# Mutating a minibinder against a Porphyromonas polyketide cyclase / dehydrase and lipid transport protein

Target sequence: MKVSSTPREIKAPIALVFAKVSNFENLRPLAEKGAVGGVSIVVQNRDTCFLETSIVGNIELTIVQREEPTLVSVSPKGAPVNGSLSLILTPLSEETTSLTLTLEADVPIFAKAMVAKPMSEGVEKVAELLSSISFN

Starting binder: SEEFLDILDSLNKDYVKMVIERVKKFKEDDGDDDDDDDDDEVERLETRVLKYLQPFFAIVYAIIAMAQ

Predicted starting complex, target first:
Amino acid sequence: MKVSSTPREIKAPIALVFAKVSNFENLRPLAEKGAVGGVSIVVQNRDTCFLETSIVGNIELTIVQREEPTLVSVSPKGAPVNGSLSLILTPLSEETTSLTLTLEADVPIFAKAMVAKPMSEGVEKVAELLSSISFN
Amino acid sequence: SEEFLDILDSLNKDYVKMVIERVKKFKEDDGDDDDDDDDDEVERLETRVLKYLQPFFAIVYAIIAMAQ
Repeated sequence: MKVSSTPREIKAPIALVFAKVSNFENLRPLAEKGAVGGVSIVVQNRDTCFLETSIVGNIELTIVQREEPTLVSVSPKGAPVNGSLSLILTPLSEETTSLTLTLEADVPIFAKAMVAKPMSEGVEKVAELLSSISFN
Repeated sequence: SEEFLDILDSLNKDYVKMVIERVKKFKEDDGDDDDDDDDDEVERLETRVLKYLQPFFAIVYAIIAMAQ
């Protein structure tokens, strides 16, 4: 299964956007607060963090690809599904960046019929939410 | 601020509701959802579907948290 958002504009330079979203060390201030929204975070290093969730338990996340400044891909381990979410970044100007999210997930064909549209809508909403964050 | 994580939590709850509704509609379209086993089957399908979706939520949570 592969779904992508429409492109969204982020009002920030691509180097700043990439630096923010490509390094799990950026999570340490939040990880020190304990559980937020039913999720707790442990940062292992810049590439790896662990999230504890109520439904799936502990999930290891790894940044499996960095192509600075245009691509960050994150994959889960210890989850029932193999896949990745990729942030695709393109400079629009010195101060603006285009973001596209692409989700790839190996779901059984039976589950695909039930989740493809919800996943596509979810990816689109997340791209919209990311575009509203002040990176500066 | 944790404002965007609160928004994400709200979106996740709405997303779970939408998935549950879609599973129920999928079952109706098959035309074999008559009996009270619906609750058991819907819960098992819901749980199975949510297991495929939870890694996505975890990734999104981490990305939003990094961006803040």

Every structure and binding verdict here came from computation, and none was measured.

## Along the target's Phe110 to Leu129 stretch

The first mutant changed binder Arg48, which only grazed target Phe110, to His. Predicted binding suffered. The histidine packed against Phe110, but far away, binder Glu2 lost its salt bridge to target Lys33 and binder Phe4 lost some packing. The local gain may have come with a less favorable seating of the binder, and Arg48 stayed.

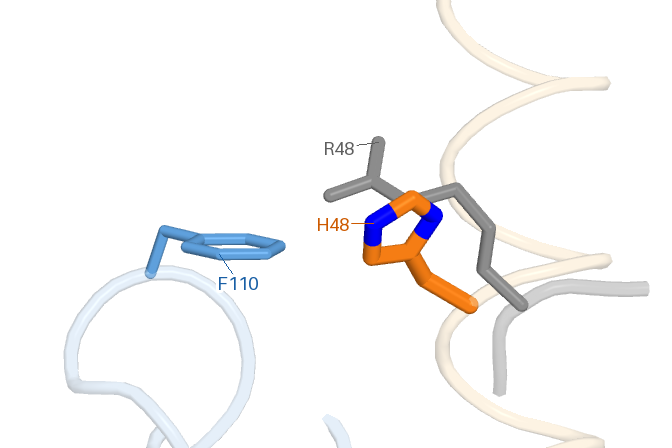
Arg48 to His beside target Phe110, with the old side chain gray, the new one orange and target residues blue. Throughout, dashed lines are the polar contacts of just the one model drawn; a bond that most other predictions lack is treated as absent in the text.

Binder Leu11, in faint contact with target Lys125 and Leu129, was changed to Ile. Against the current lead, still the starting design, its computed binding was judged equivalent. Ile made the same marginal contacts, so branching probably mattered little here. Leu11 was retained.

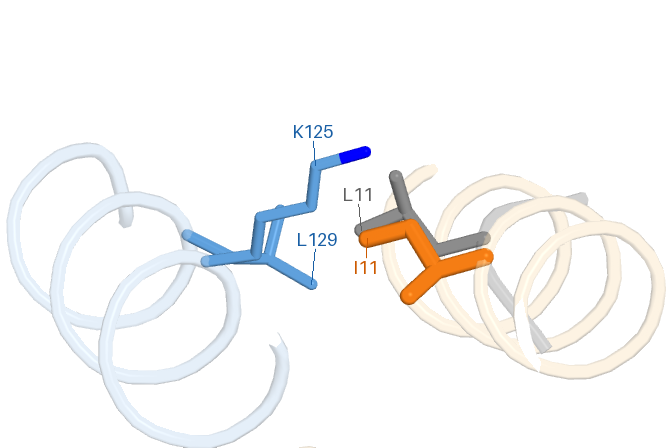
Leu11 to Ile near target Lys125 and Leu129.

Binder Arg22, which lay against target Lys117 and Pro118, became Trp. The predicted verdict was an impaired binder, and the mutation was dropped. Trp touched the same two residues, so the local contacts did not explain the loss, though binder Phe4 and Leu45 gave up some packing elsewhere.

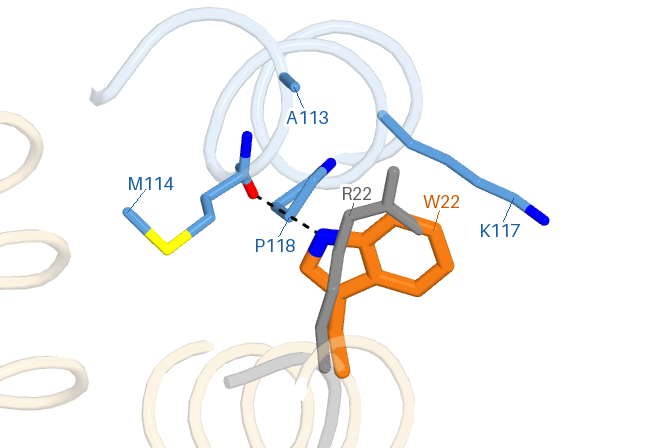
Arg22 to Trp with target Ala113, Met114, Lys117 and Pro118.

## The hydrophobic face of the binder's second helix

Binder Val60, resting on target Val126, was changed to Ala. The prediction placed this mutant above the current lead, which it replaced. Ala still reached Val126. A methyl group was apparently enough, and removing the β-branch may have eased crowding while also suiting the helix.

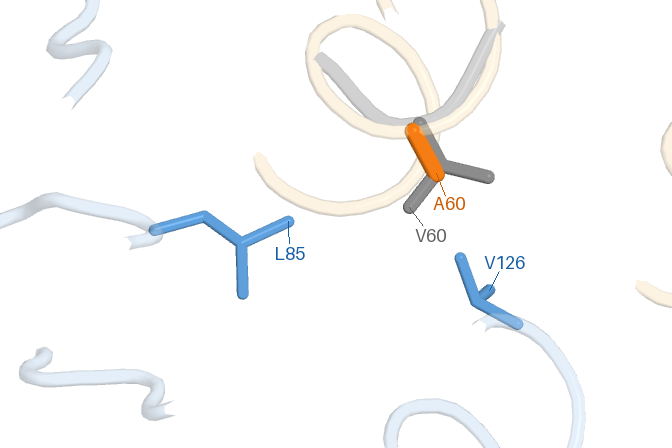
Val60 to Ala near target Leu85 and Val126.

Next came Tyr61 to Arg. The binder's tyrosine had hydrogen-bonded to the backbone of target Val36 and packed against Val39, Ile41 and Leu51. In silico, the mutation was expected to raise affinity, and it was carried forward. Arg kept the hydrogen bond and the Val39 and Leu51 contacts, while binder Tyr15 gained a hydrogen bond to target Glu121. A flexible stem ending in a strong hydrogen-bond donor plausibly fitted this loop better than a rigid ring.

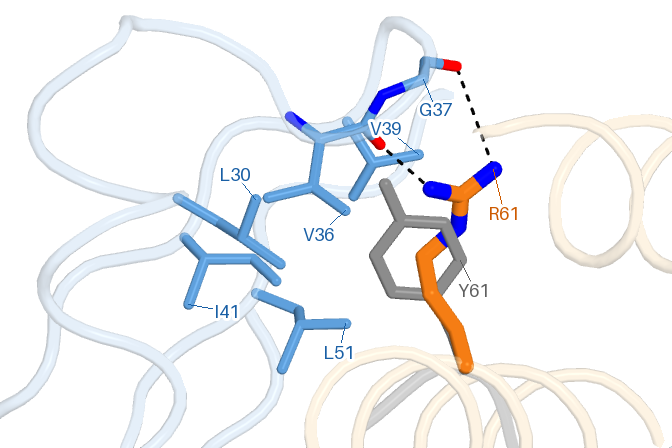
Tyr61 to Arg among target Val36, Val39, Ile41 and Leu51.

One mutant combined Arg48 to Lys with Arg61 to Met. In the current lead, binder Arg48 packed on target Phe110, and Arg61 held the Val36 backbone, Val39 and Leu51. The modelled complex was likely much looser, so both arginines stayed. Lys48 only brushed Phe110, and Met61 kept just Val39. Met cannot donate the lost hydrogen bond, a plausible cause, although neither mutation was tested alone.

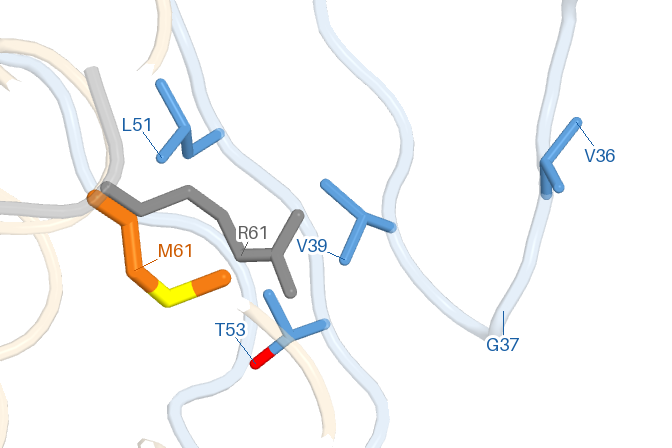
Arg61 to Met with target Val36, Val39 and Leu51.

Val49 to Met was paired with Ile64 to Val. Binder Val49 had touched target Ala111 and Met114, and Ile64 had touched Leu129 and Leu130. Predicted binding improved, and both mutations entered the current lead. Met49 extended its reach to target Phe110 and Val115. Val64 kept only Leu130, while binder Leu8 picked up Leu129. Fuller coverage of the hydrophobic patch around Met49 could explain the gain, but the credit belonged to the pair.

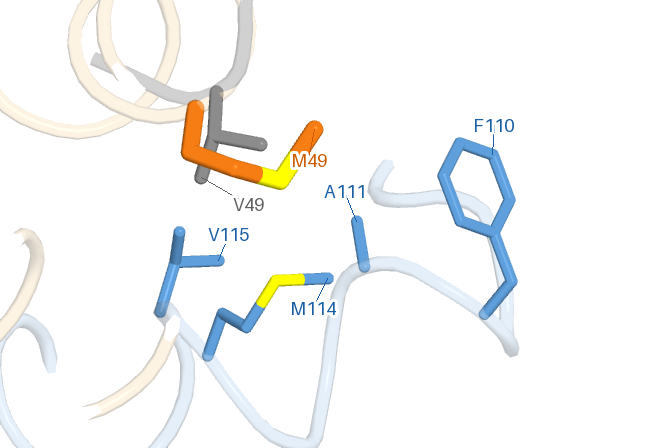
Val49 to Met beside target Phe110, Ala111, Met114 and Val115.

## Around target Met114, Pro118 and Leu27

Binder Phe26, which leaned on target Met114, was changed to Tyr. Its computed binding was judged equivalent to that of the current lead. The ring stayed on Met114 and the hydroxyl seemed to add nothing, so Phe26 remained.

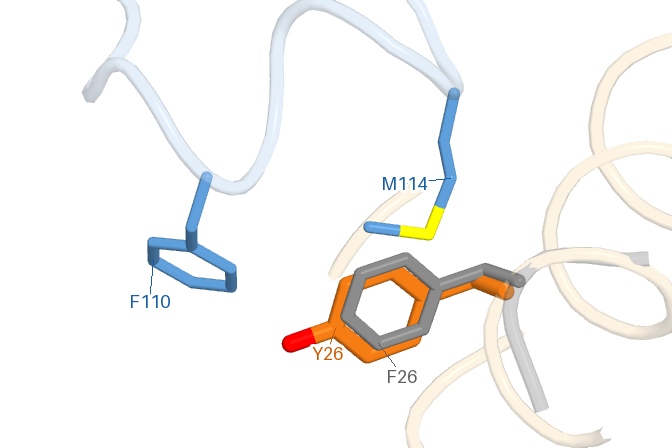
Phe26 to Tyr near target Phe110 and Met114.

Another mutant carried Arg22 to Glu and Ala62 to Ile. Binder Arg22 now hydrogen-bonded to the backbone of target Ala113 and lay against Met114, Pro118 and the like-charged Lys117. Ala62 scarcely reached target Phe24, Leu27 and Leu61. The predicted verdict was a weaker binder, and neither mutation was kept. Glu22 lost the hydrogen bond and the Lys117 contact, while Ile62 pressed on all three of alanine's neighbors plus target Ile41 and Leu51. Either a missing bond or crowding could have been responsible.

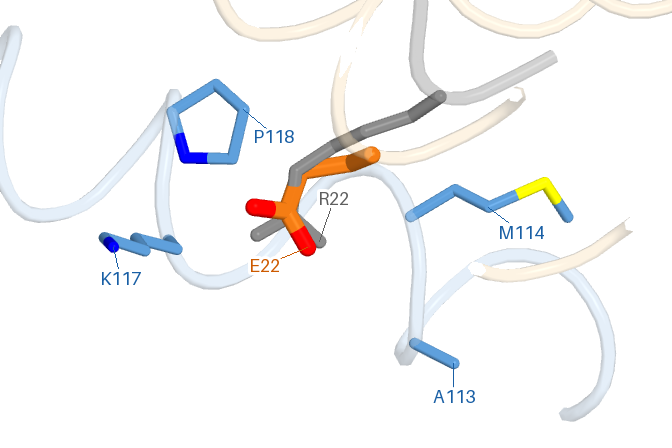
Arg22 to Glu with target Ala113, Met114, Lys117 and Pro118.

Binder Leu53, packed against target Pro118 and Met119, became Phe. The calculation put it below the current lead, and Leu53 stayed. Phe kept Pro118 but lost Met119, and binder Phe56 lost target Val126. The flat ring was probably the wrong shape for the site.

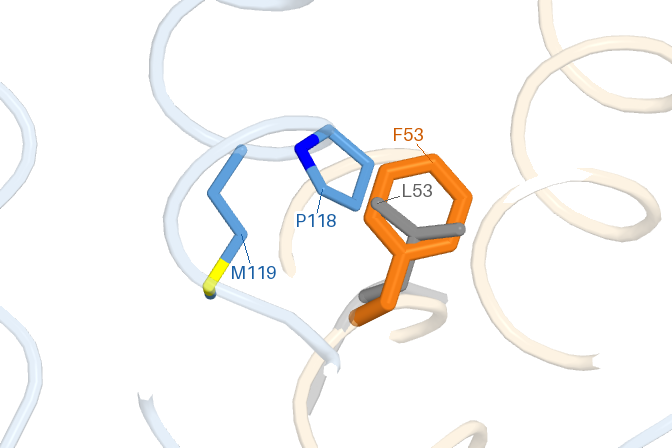
Leu53 to Phe beside target Pro118 and Met119.

Leu11 to Ile returned, this time with Ala65 to Met. Binder Leu11 lay on target Lys125, and Ala65 was just within reach of target Leu27 and Leu30. In silico, the pair was expected to lower affinity, and it was set aside. Ile11 kept Lys125. Met65 packed on target Leu30 and Ile41, while binder Leu5 lost Leu30, as if displaced. Ile11 had been neutral in the starting design, which made Met65 the likelier cause without proving it.

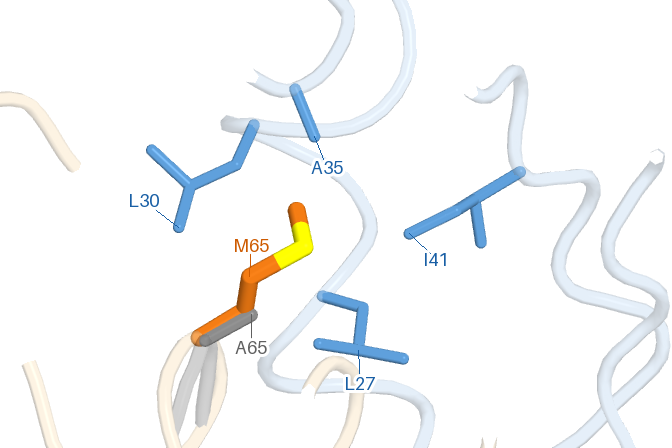
Ala65 to Met near target Leu27, Leu30, Ala35 and Ile41.

Ala62 to Ile was then tried alone, again replacing the binder's slight contact with target Phe24, Leu27 and Leu61. This complex was predicted to be far looser than that of the current lead, so Ala62 stayed. Ile packed on those three plus target Ile41, Cys49 and Leu51, yet binder Tyr15 lost its hydrogen bond to target Glu121 and Leu53 lost Pro118. Extra contacts did not mean a better fit: the larger side chain may have wedged the helix out of position.

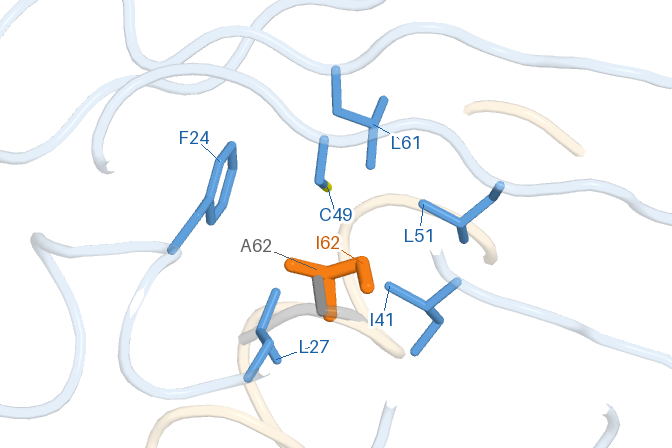
Ala62 to Ile among target Phe24, Leu27, Ile41, Cys49, Leu51 and Leu61.

## Near the target's C-terminus and its Val36 loop

Binder Phe4, which covered target Leu129, Ser132 and Ile133, was cut back to Ala. Predicted binding was essentially unaffected, and the current lead kept Phe4. Ala touched only Ile133, suggesting that the ring's other contacts contributed little.

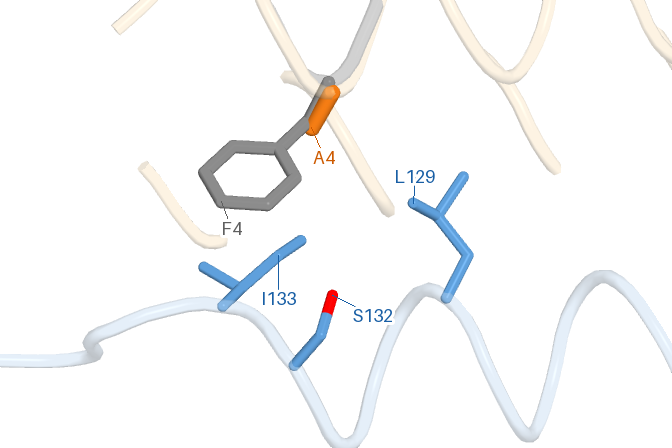
Phe4 to Ala near target Leu129, Ser132 and Ile133.

Arg61 to Lys was combined with Ala65 to Arg. Binder Arg61 bonded to the backbone of target Val36 and packed on Val39, while Ala65 skimmed target Leu27 and Leu30. Computed binding was judged much worse, and both mutations were discarded. Lys61 lost both interactions and only grazed target Leu51, and Arg65 put a charged side chain against the two leucines. Either could have hurt, but keeping a positive charge at position 61 did not preserve the hydrogen bond.

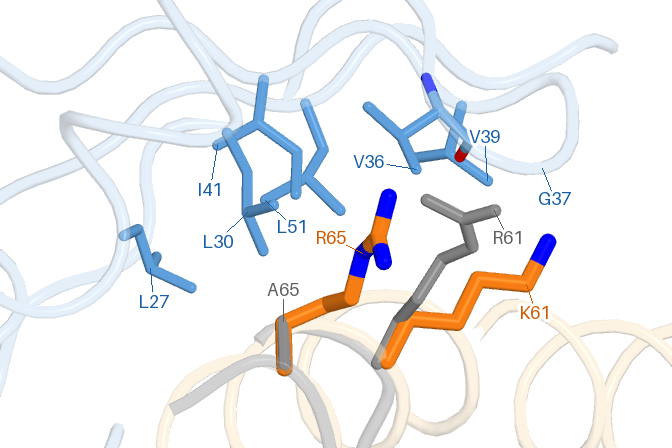
Arg61 to Lys and Ala65 to Arg with target Leu27, Leu30, Val36, Val39 and Leu51.

## At the target's Ala113 to Met119 and Val21 to Leu27 surfaces

Arg22 to Glu was also tested alone, replacing the binder residue that bonded to the backbone of target Ala113 and touched Met114, Lys117 and Pro118. The verdict was again a predicted impairment, so Arg22 stayed. Glu kept only Met114 and Pro118. An acid near Lys117 might look attractive, but it cannot donate a hydrogen bond to a backbone carbonyl. With Trp also unfavorable, arginine's combination of reach, flexibility and a polar tip seemed to matter more than charge matching.

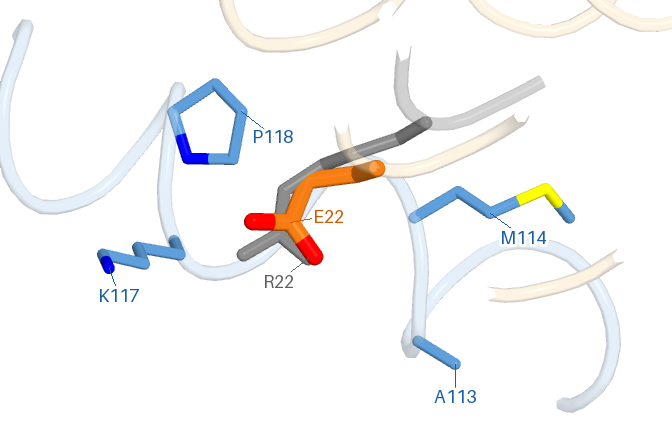
Arg22 to Glu on its own, near target Ala113, Met114, Lys117 and Pro118.

Binder Met66, nestled against target Val21, Asn23, Phe24, Asn26 and Leu27, was changed to Glu. The prediction placed it far below the current lead, and Met66 was kept. No reliable bound arrangement emerged, so its contacts could not be read. Burying a carboxylate in this partly hydrophobic site was probably too costly.

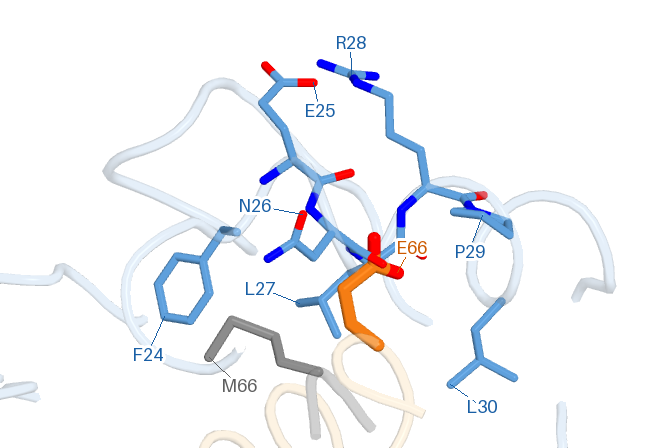
Met66 to Glu, laid onto the current lead's pose, near target Phe24, Asn26 and Leu27.

Binder Leu53, in contact with target Pro118 and Met119, was shortened to Val. In silico, this was expected to reduce affinity, and it was not adopted. Val kept Met119 but traded Pro118 for target Val115. Phe had lost the opposite partner, so leucine seemed to have the right shape to span both.

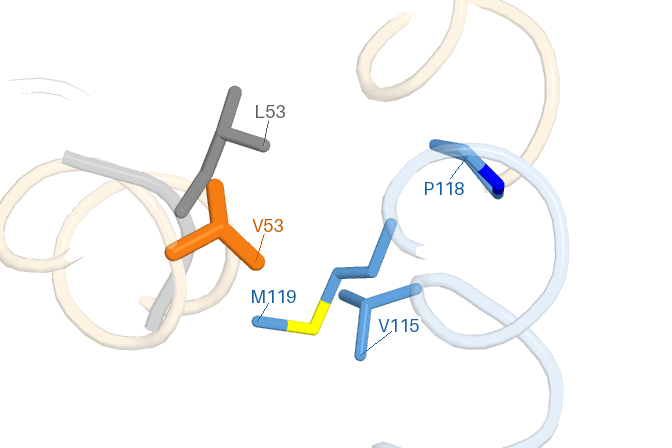
Leu53 to Val with target Val115, Pro118 and Met119.

## What this target wants

The best design carried Val49 to Met, Val60 to Ala, Tyr61 to Arg and Ile64 to Val. It was predicted to bind far better than the starting binder, with a confidently modelled interface.

Final binder: SEEFLDILDSLNKDYVKMVIERVKKFKEDDGDDDDDDDDDEVERLETRMLKYLQPFFAIARAIVAMAQ

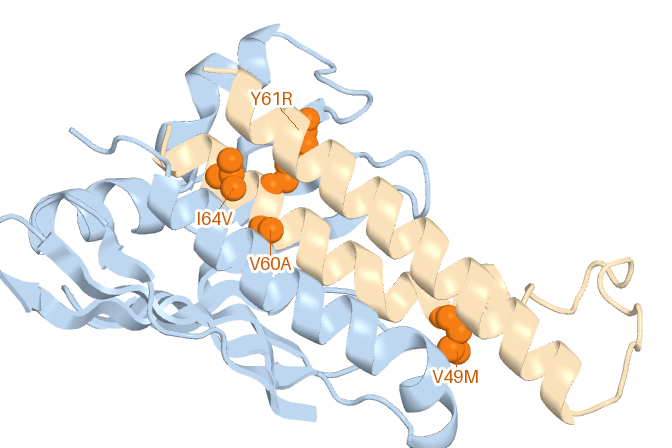
The final complex, with the target pale blue, the binder pale orange and side chains that differ from the start as orange spheres.

The predictions favored a largely hydrophobic second helix with side chains sized to each site. That meant binder Leu53 across target Pro118 and Met119, Met66 by target Phe24 and Leu27, and a small Ala60 against target Val126. Met49 on the target's Phe110 to Val115 patch and Val64 on its Leu130 were favored together. Binder Tyr15, Tyr52, Phe56, Ile59 and Ile63 also lined the interface but were never varied.

The preferred polar residues were long hydrogen-bond donors reaching the target backbone: binder Arg61 to Val36 and Arg22 to Ala113. Arg also fared better than His at binder position 48, while positions 4, 11 and 26 tolerated the single mutations tried.

The predictions argued against bulk at binder position 62 and probably 65, an acid at 22 or 66, Trp at 22, and Phe or Val at 53. They also suggested caution with any mutation that removes the hydrogen bond from position 61.